The target is a GNAT family acetyltransferase from Halomonas.

Target sequence: MAVHLGRAEPHHLSTVLELVRAFHAEEAVALAEERRITAVNALLANDHYGHIFLIYAGEDPIGYLAVCFGFSIEFAGRDAFIDELYVIPKARGLGAGREALVRLAETMRDSGIVALHLEVEKSNDRARGLYHGLGFTPRDHYGLMSMSLL

Starting binder: MTEEQKKKLKKALKEFIGASKAYTIILVLLSRKLKNGEDGFTEEDFDRQLKPYFEALVKAAKALIEAILEA

This is the structural model for those sequences.
């Protein structure tokens, strides 16, 4: 399925929020609406935090990618972490997610990003195989740990 | 009106509606922050954060007006 990415800007907030709500509902993410709006707005309004990309099939938004920027000494450059990737149910199984990642990698490379990261459940063999075929290398020696500072 | 003019008008209207919704959402959020005094949130913070949404709305409104006048 052919897709293209459009960088989301402030005027896309309503469209982005509809997709983010849908993803969070599907993943049972317990996030208050006000906090969701605040987080999405922060990402739209602050280019140095990252970008949100809308995934389009023609003119129809069918999903989004939320990308957060960092800098890696290990990779010797600016890097990007894929925080969220969502494709609406109607567009799944048609290669839209795969194609969106191909477009994202091209966009990030053209912007001078040297590494692109994501998380995937270890048990999700299909997704891991897909990401490997795109050029992602598993870092199975490492695990993610999080501490709330609220 | 031509098919090209119809397409331009529909696009301009869709973008104006989107920008209007975005402005409304953020206005409600920022107004609540200002009322509650969250994290020292000032009128200056309110104006600064609202500005890009207002500018996007004005831009969309101008594009819609232009599309209407060309039809």
């Amino acid at each position: 399925m052919a897709v293209h990415l459009g960088r989301a800007e402030p005027h896309h907030l309503s469209t982005v929020l509809e997709l983010v709500r849908a993803f969070h509902a599907e993943e049972a993410v317990a996030l208050a609406e006000e906090r969701r709006i605040t987080a999405v707005n922060a990402l739209l309004a602050n280019d140095h935090y990252g970008h949100i990309f809308l995934i389009y099939a023609g003119e129809d938004p069918i999903g989004y990618l939320a990308v957060c920027f960092g800098f890696s000494i290990e990779f010797a450059g600016r890097d990007a972490f894929i925080d969220e990737l969502y494709v609406i149910p109607k567009a799944r199984g048609l290669g839209a997610g795969r194609e969106a990642l191909v477009r994202l990698a091209e966009t990030m490379r053209d912007s001078g990003i040297v590494a692109l990261h994501l998380e995937v459940e270890k048990s999700n063999d299909r997704a891991r195989g897909l990401y490997h075929g795109l050029g992602f290398t598993p870092r199975d020696h490492y695990g993610l740990m999080s501490m709330s500072l609220l | 009106m031509t098919e090209e003019q119809k397409k331009k008008l529909k696009k301009a209207l869709k973008e104006f509606i989107g920008a209007s919704k975005a402005y409304t959402i953020i206005l409600v959020l920022l107004s609540r922050k200002l009322k509650n005094g969250e994290d020292g949130f000032t009128e200056e913070d309110f104006d600064r954060q609202l500005k890009p949404y207002f500018e996007a709305l004005v831009k969309a409104a101008k594009a819609l007006i232009e599309a209407i006048l060309e039809a």

All structures and effects on binding described here are computed predictions, and none has been measured in a laboratory.

What happens when the binder's E15, a first-helix residue with no lasting target contact, undergoes the substitution E15T? The modelled interface improves, and this design becomes the running best. T15 rests against the target's H11, as the binder's A19 now does, while its A22 moves from H11 to the target's L13. A short, uncharged threonine probably offers the histidine ring a better surface than a flexible glutamate.

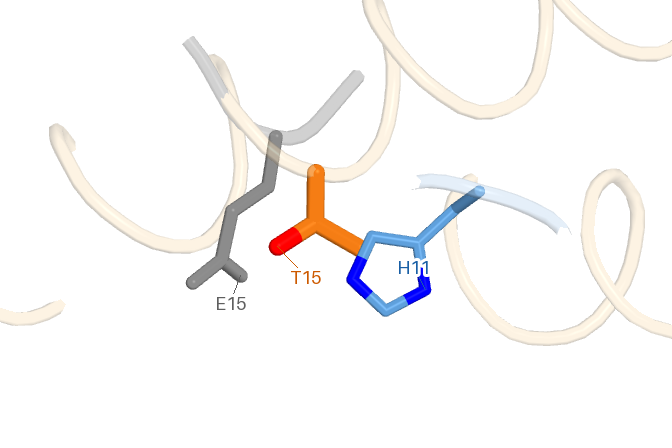
E15T beside the target's H11, with the old side chain in gray, the new one in orange and the target in blue. Throughout, dashed lines are the polar contacts of just the one model drawn; the text counts only contacts that most of the models share.

Does it matter if E43Q removes a charge from the binder's second helix, where E43 makes no steady contact with the target? Predicted affinity is about the same, so the running best stands. Q43 finds no partner either, and although the binder's R32 stops packing against the target's E34, their salt bridge survives.

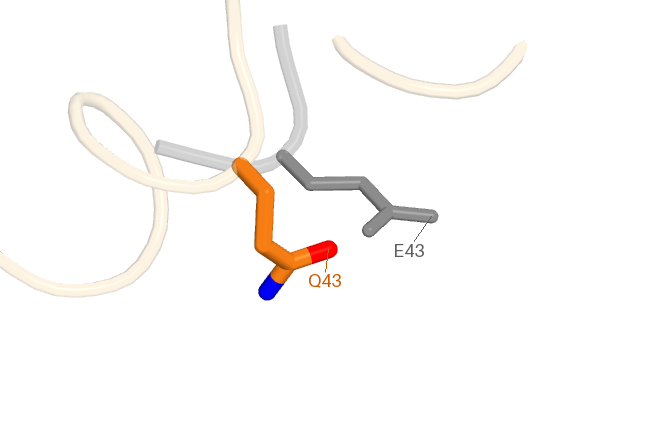
E43Q, with no target residue near enough to draw.

What about S20T, which adds a methyl group to a first-helix binder residue that does not engage the target? It is predicted to be tolerated, with no real gain, and is not kept. T20 also stays out of contact, so the methyl presumably has nothing to cover.

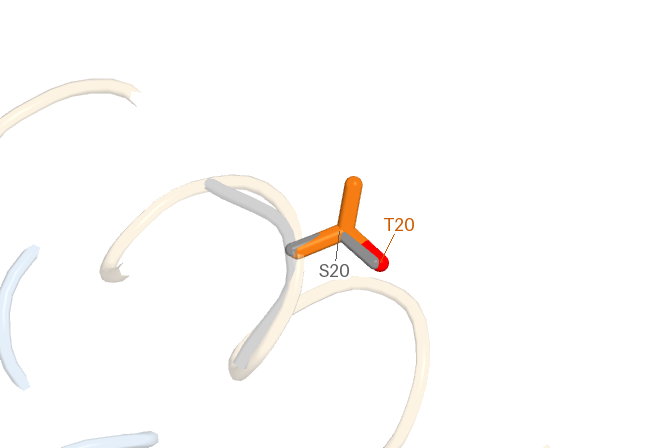
S20T, with no target residue within drawing range.

The binder's Q49, in the second helix, only grazes the target's N41, so how does Q49M fare? The variant is predicted to bind more weakly and is dropped. It has no reliable modelled placement on the target, so contacts cannot explain the loss, though a polar amide may suit the surroundings of N41 better than methionine.

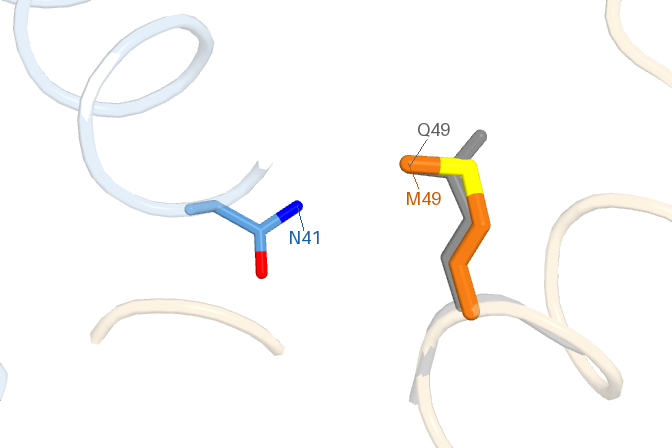
Q49M near the target's N41.

In the binder's first helix, A22 lies against the target's L13, while R32 packs and forms a salt bridge with the target's E34. What follows from making A22G and R32K together? Predicted affinity is higher, and both substitutions are carried forward. G22 just brushes the target's P10 and L13, and K32 keeps the salt bridge without the packing. Losing a methyl may let the helix settle more comfortably, but this trial cannot credit either change alone.

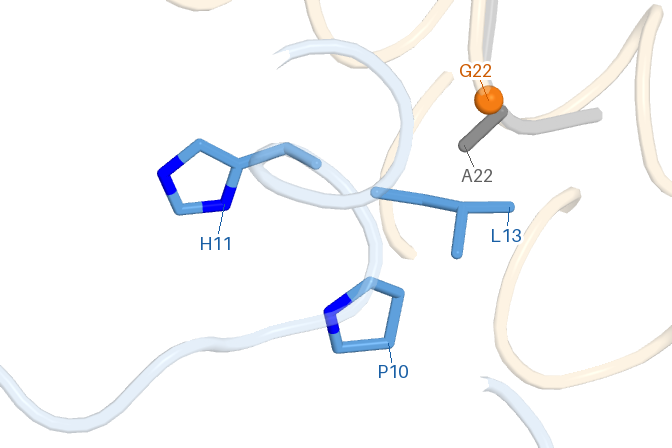
A22G with the target's P10, H11 and L13.

Would K51R, exchanging one positive side chain for another at a second-helix binder position with no stable target contact, make a difference? The modelled interface is essentially unchanged, and K51 stays. Arginine forms no lasting contact there either.

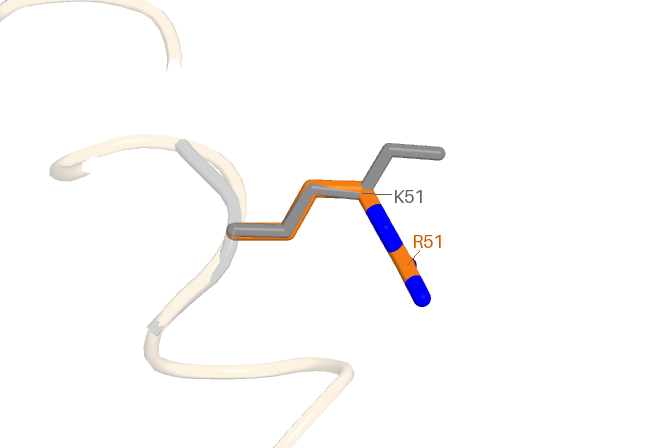
K51R, with no target residue close enough to show.

The binder's A19 sits against the target's H11, so what does A19R do? It is predicted to be severely damaging, and alanine is retained. No dependable bound arrangement emerges, but a reasonable inference is that the space beside H11 is too tight for a long side chain.

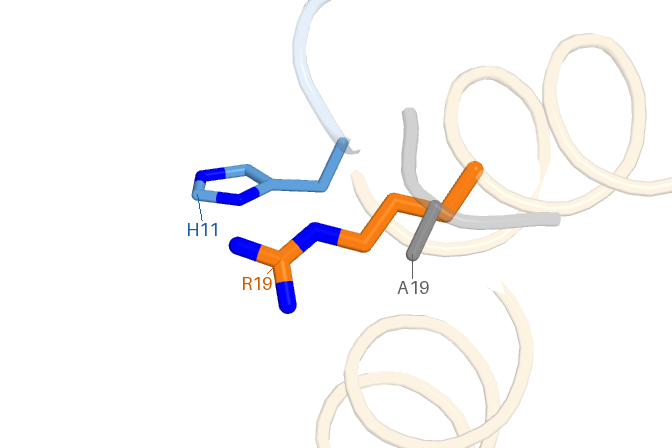
A19R next to the target's H11.

From the binder's second helix, Y53 touches the target's P10, L13 and N41 and hydrogen bonds to N41. How does the design respond to Y53L? The modelled interface deteriorates, so tyrosine stays. L53 reaches only P10, apparently lacking both the ring to span this patch and the hydroxyl to bond with N41. The binder's I25 also loses the target's L13, and the target's E34 loses its salt bridge to K32 while nearing the binder's like-charged E38. New hydrogen bonding from the binder's Q49 to N41 does not compensate.

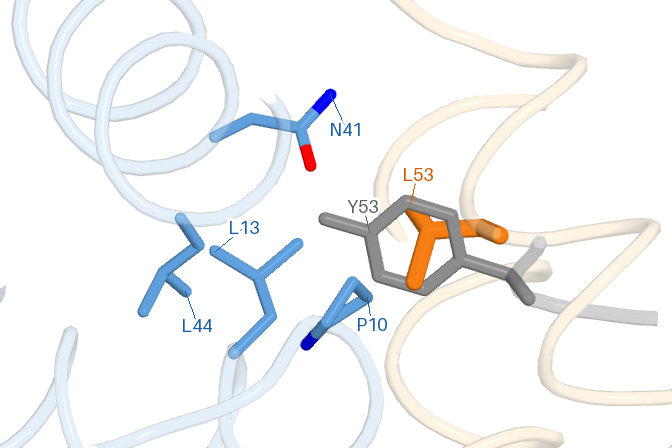
Y53L among the target's P10, L13, N41 and L44.

What if L29H replaces the binder's first-helix leucine that leans on the target's E34? This substitution is predicted to boost binding and joins the running best. H29 hydrogen bonds to the target's E34 and T38 and packs against both, as well as I37. Elsewhere, the binder's Q49 gains a hydrogen bond to the target's N41, and its I25 loses touch with I37. Histidine likely suits this partly polar patch because its ring offers both a packing surface and nitrogens for hydrogen bonding.

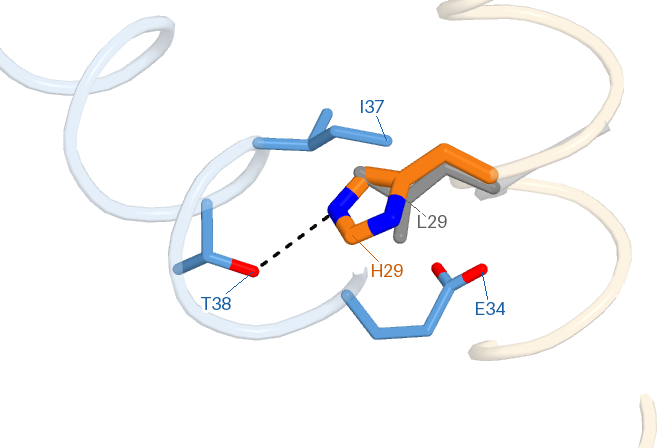
L29H with the target's E34, I37 and T38.

With H29 in place and the binder's K51 still without a target partner, does K51R behave differently? Again predicted affinity hardly moves, and the substitution is left behind. R51 remains out of steady contact, which probably explains the indifference.

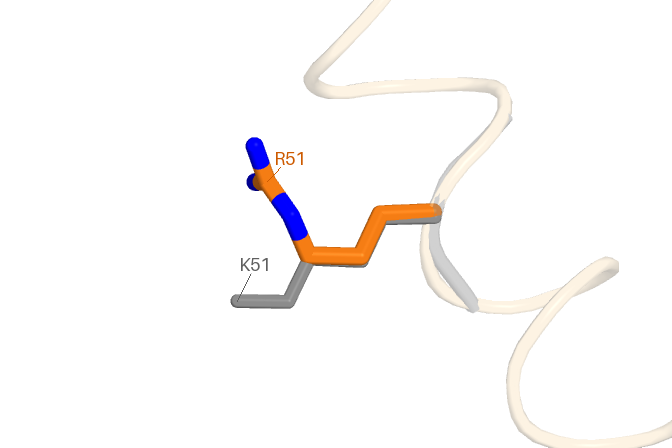
K51R in the binder carrying H29, with no target residue near enough to draw.

How does A19Q, which brings a neutral side chain shorter than arginine, fare where the binder's alanine meets the target's H11? Predicted affinity is far lower, so A19 remains. This variant also lacks a trustworthy placement. Since charged and neutral replacements both do badly, size is a likelier cause than charge.

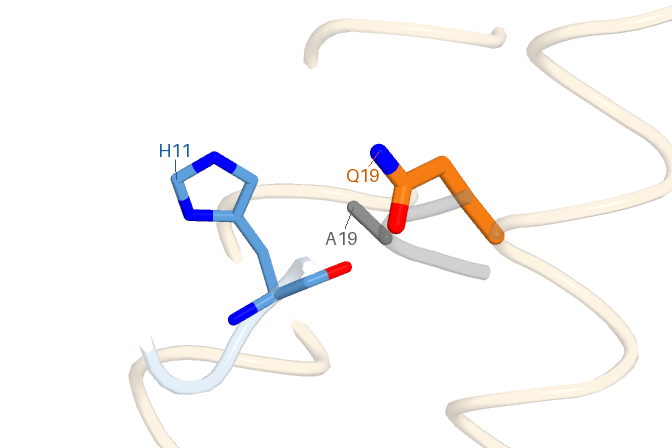
A19Q beside the target's H11.

The binder's I26, in the first helix, nestles against the target's L13 and N41, so what comes of I26M? The design is predicted to bind more tightly and becomes the running best. M26 touches the same residues, so the contacts alone do not explain the gain. Perhaps unbranched, flexible methionine follows this surface more closely than isoleucine can.

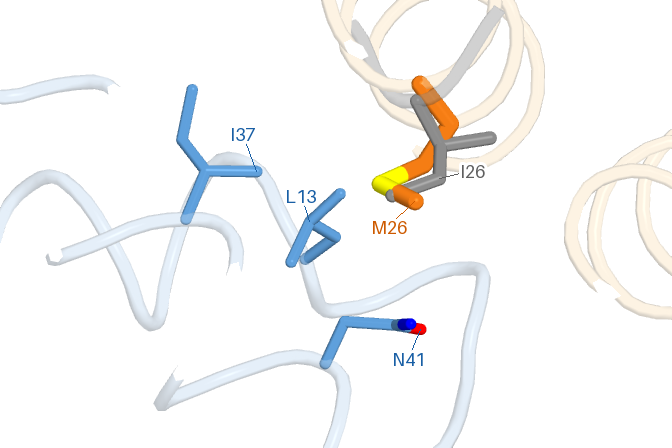
I26M with the target's L13, I37 and N41.

Does V28E matter, given that V28 in the binder's first helix has no steady target contact? It is predicted to diminish binding sharply and is discarded. E28 makes no lasting contact either, yet the binder shifts. Its T15 and A19 leave the target's H11, and its K21 leaves the target's S14. Instead, the binder's K14 and I17 meet H11, and K14 forms a salt bridge with the target's E9. The added charge may disfavor the earlier placement, but no direct contact shows why.

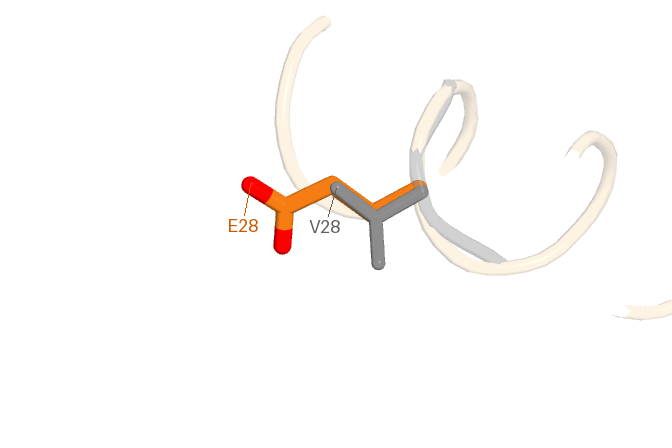
V28E, with the old binder laid onto the new pose and no target residue close enough to draw.

And what of K6E, which reverses a charge early in the binder's first helix, where lysine has no regular target partner? The modelled interface is about as good as before, and K6 is kept. E6 likewise has no partner. The hydrogen bond from the binder's Q49 to the target's N41 disappears, suggesting that this bond contributes little.

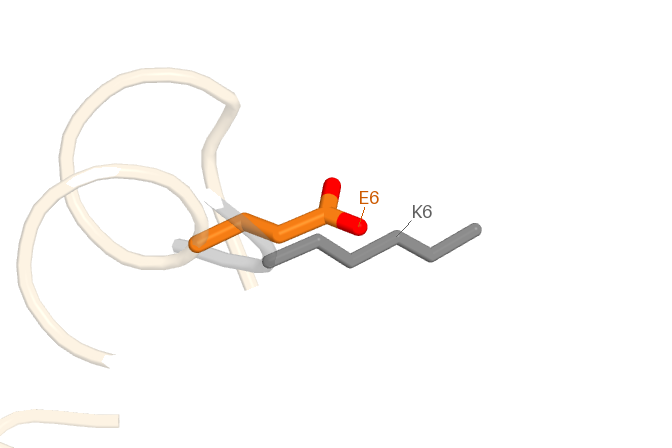
K6E, with no target residue within drawing range.

In the running best, the binder's Q49 still hydrogen bonds to the target's N41, so what does Q49H bring? The modelled interface deteriorates greatly, and glutamine stays. The binder changes position, with H49 and M26 lying against the target's E34. Its T15 and A19 lose the target's H11, its K21 trades the target's S14 for a hydrogen bond to the H11 backbone, and its K14 forms a salt bridge with the target's E9. As methionine also fared poorly, this site may favor glutamine's combination of flexibility and polarity.

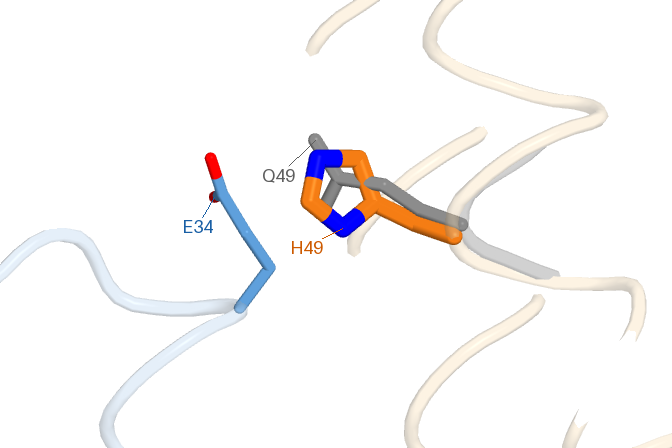
Q49H and the target's E34, with the old binder laid onto the new pose.

What happens when G22Q adds a side chain where the binder's glycine lightly touches the target's P10 and L13? The variant is predicted to bind much more weakly and is not adopted. It has no convincing bound position. Glutamine probably crowds a spot that accommodates glycine or alanine.

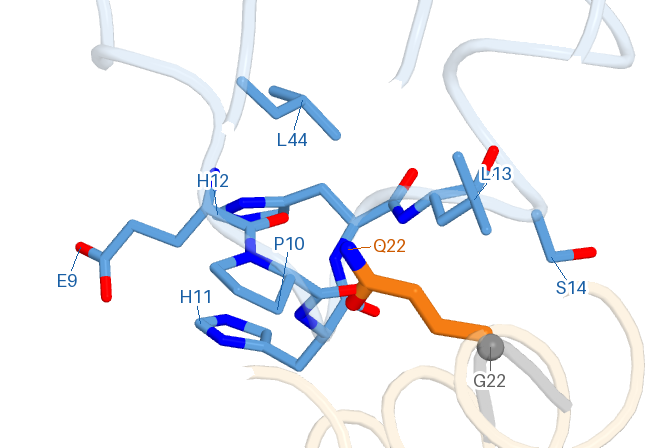
G22Q laid onto the earlier design's pose, with the target's E9 through S14 and L44.

The best design overall carries E15T, A22G, I26M, L29H and R32K. Its modelled interface is confidently predicted and far better than that of the starting binder.

Final binder: MTEEQKKKLKKALKTFIGASKGYTIMLVHLSKKLKNGEDGFTEEDFDRQLKPYFEALVKAAKALIEAILEA

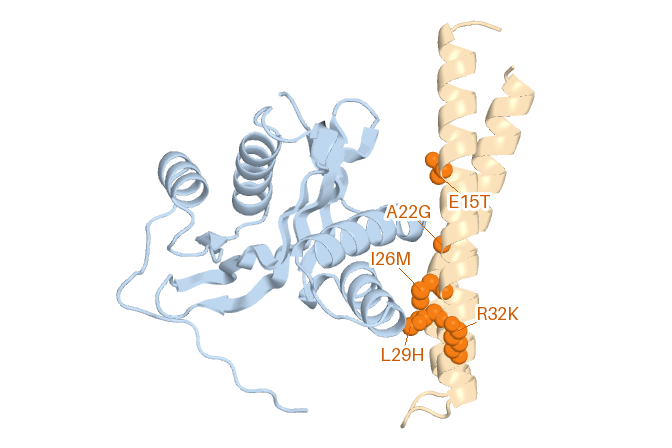
The whole final complex, with the target in pale blue, the binder in pale orange and the side chains that differ from the start as orange spheres.

The predictions favor a binder whose first helix has small side chains near the target's P10, H11 and L13: threonine at 15, alanine at 19 and glycine at 22, although glycine was tried only together with K32. Alongside, the binder's K21 rests on the target's S14. The middle favors hydrophobic side chains, with the binder's I25 on the target's L13, S14, L17 and I37, and its M26 on L13 and N41. Further along, polar chemistry is preferred, with the binder's H29 hydrogen bonding to the target's E34 and T38 and a positive residue at 32 pairing with E34. On the second helix, the predictions favor glutamine at 49 and a tyrosine at 53 that spans the target's P10, L13 and N41.

They argue against long side chains at binder positions 19 and 22, glutamate at 28, methionine or histidine at 49, and leucine at 53. The substitutions tried at 6, 20, 43 and 51 make little predicted difference, but V28E shows that a position without target contacts is not always free to change.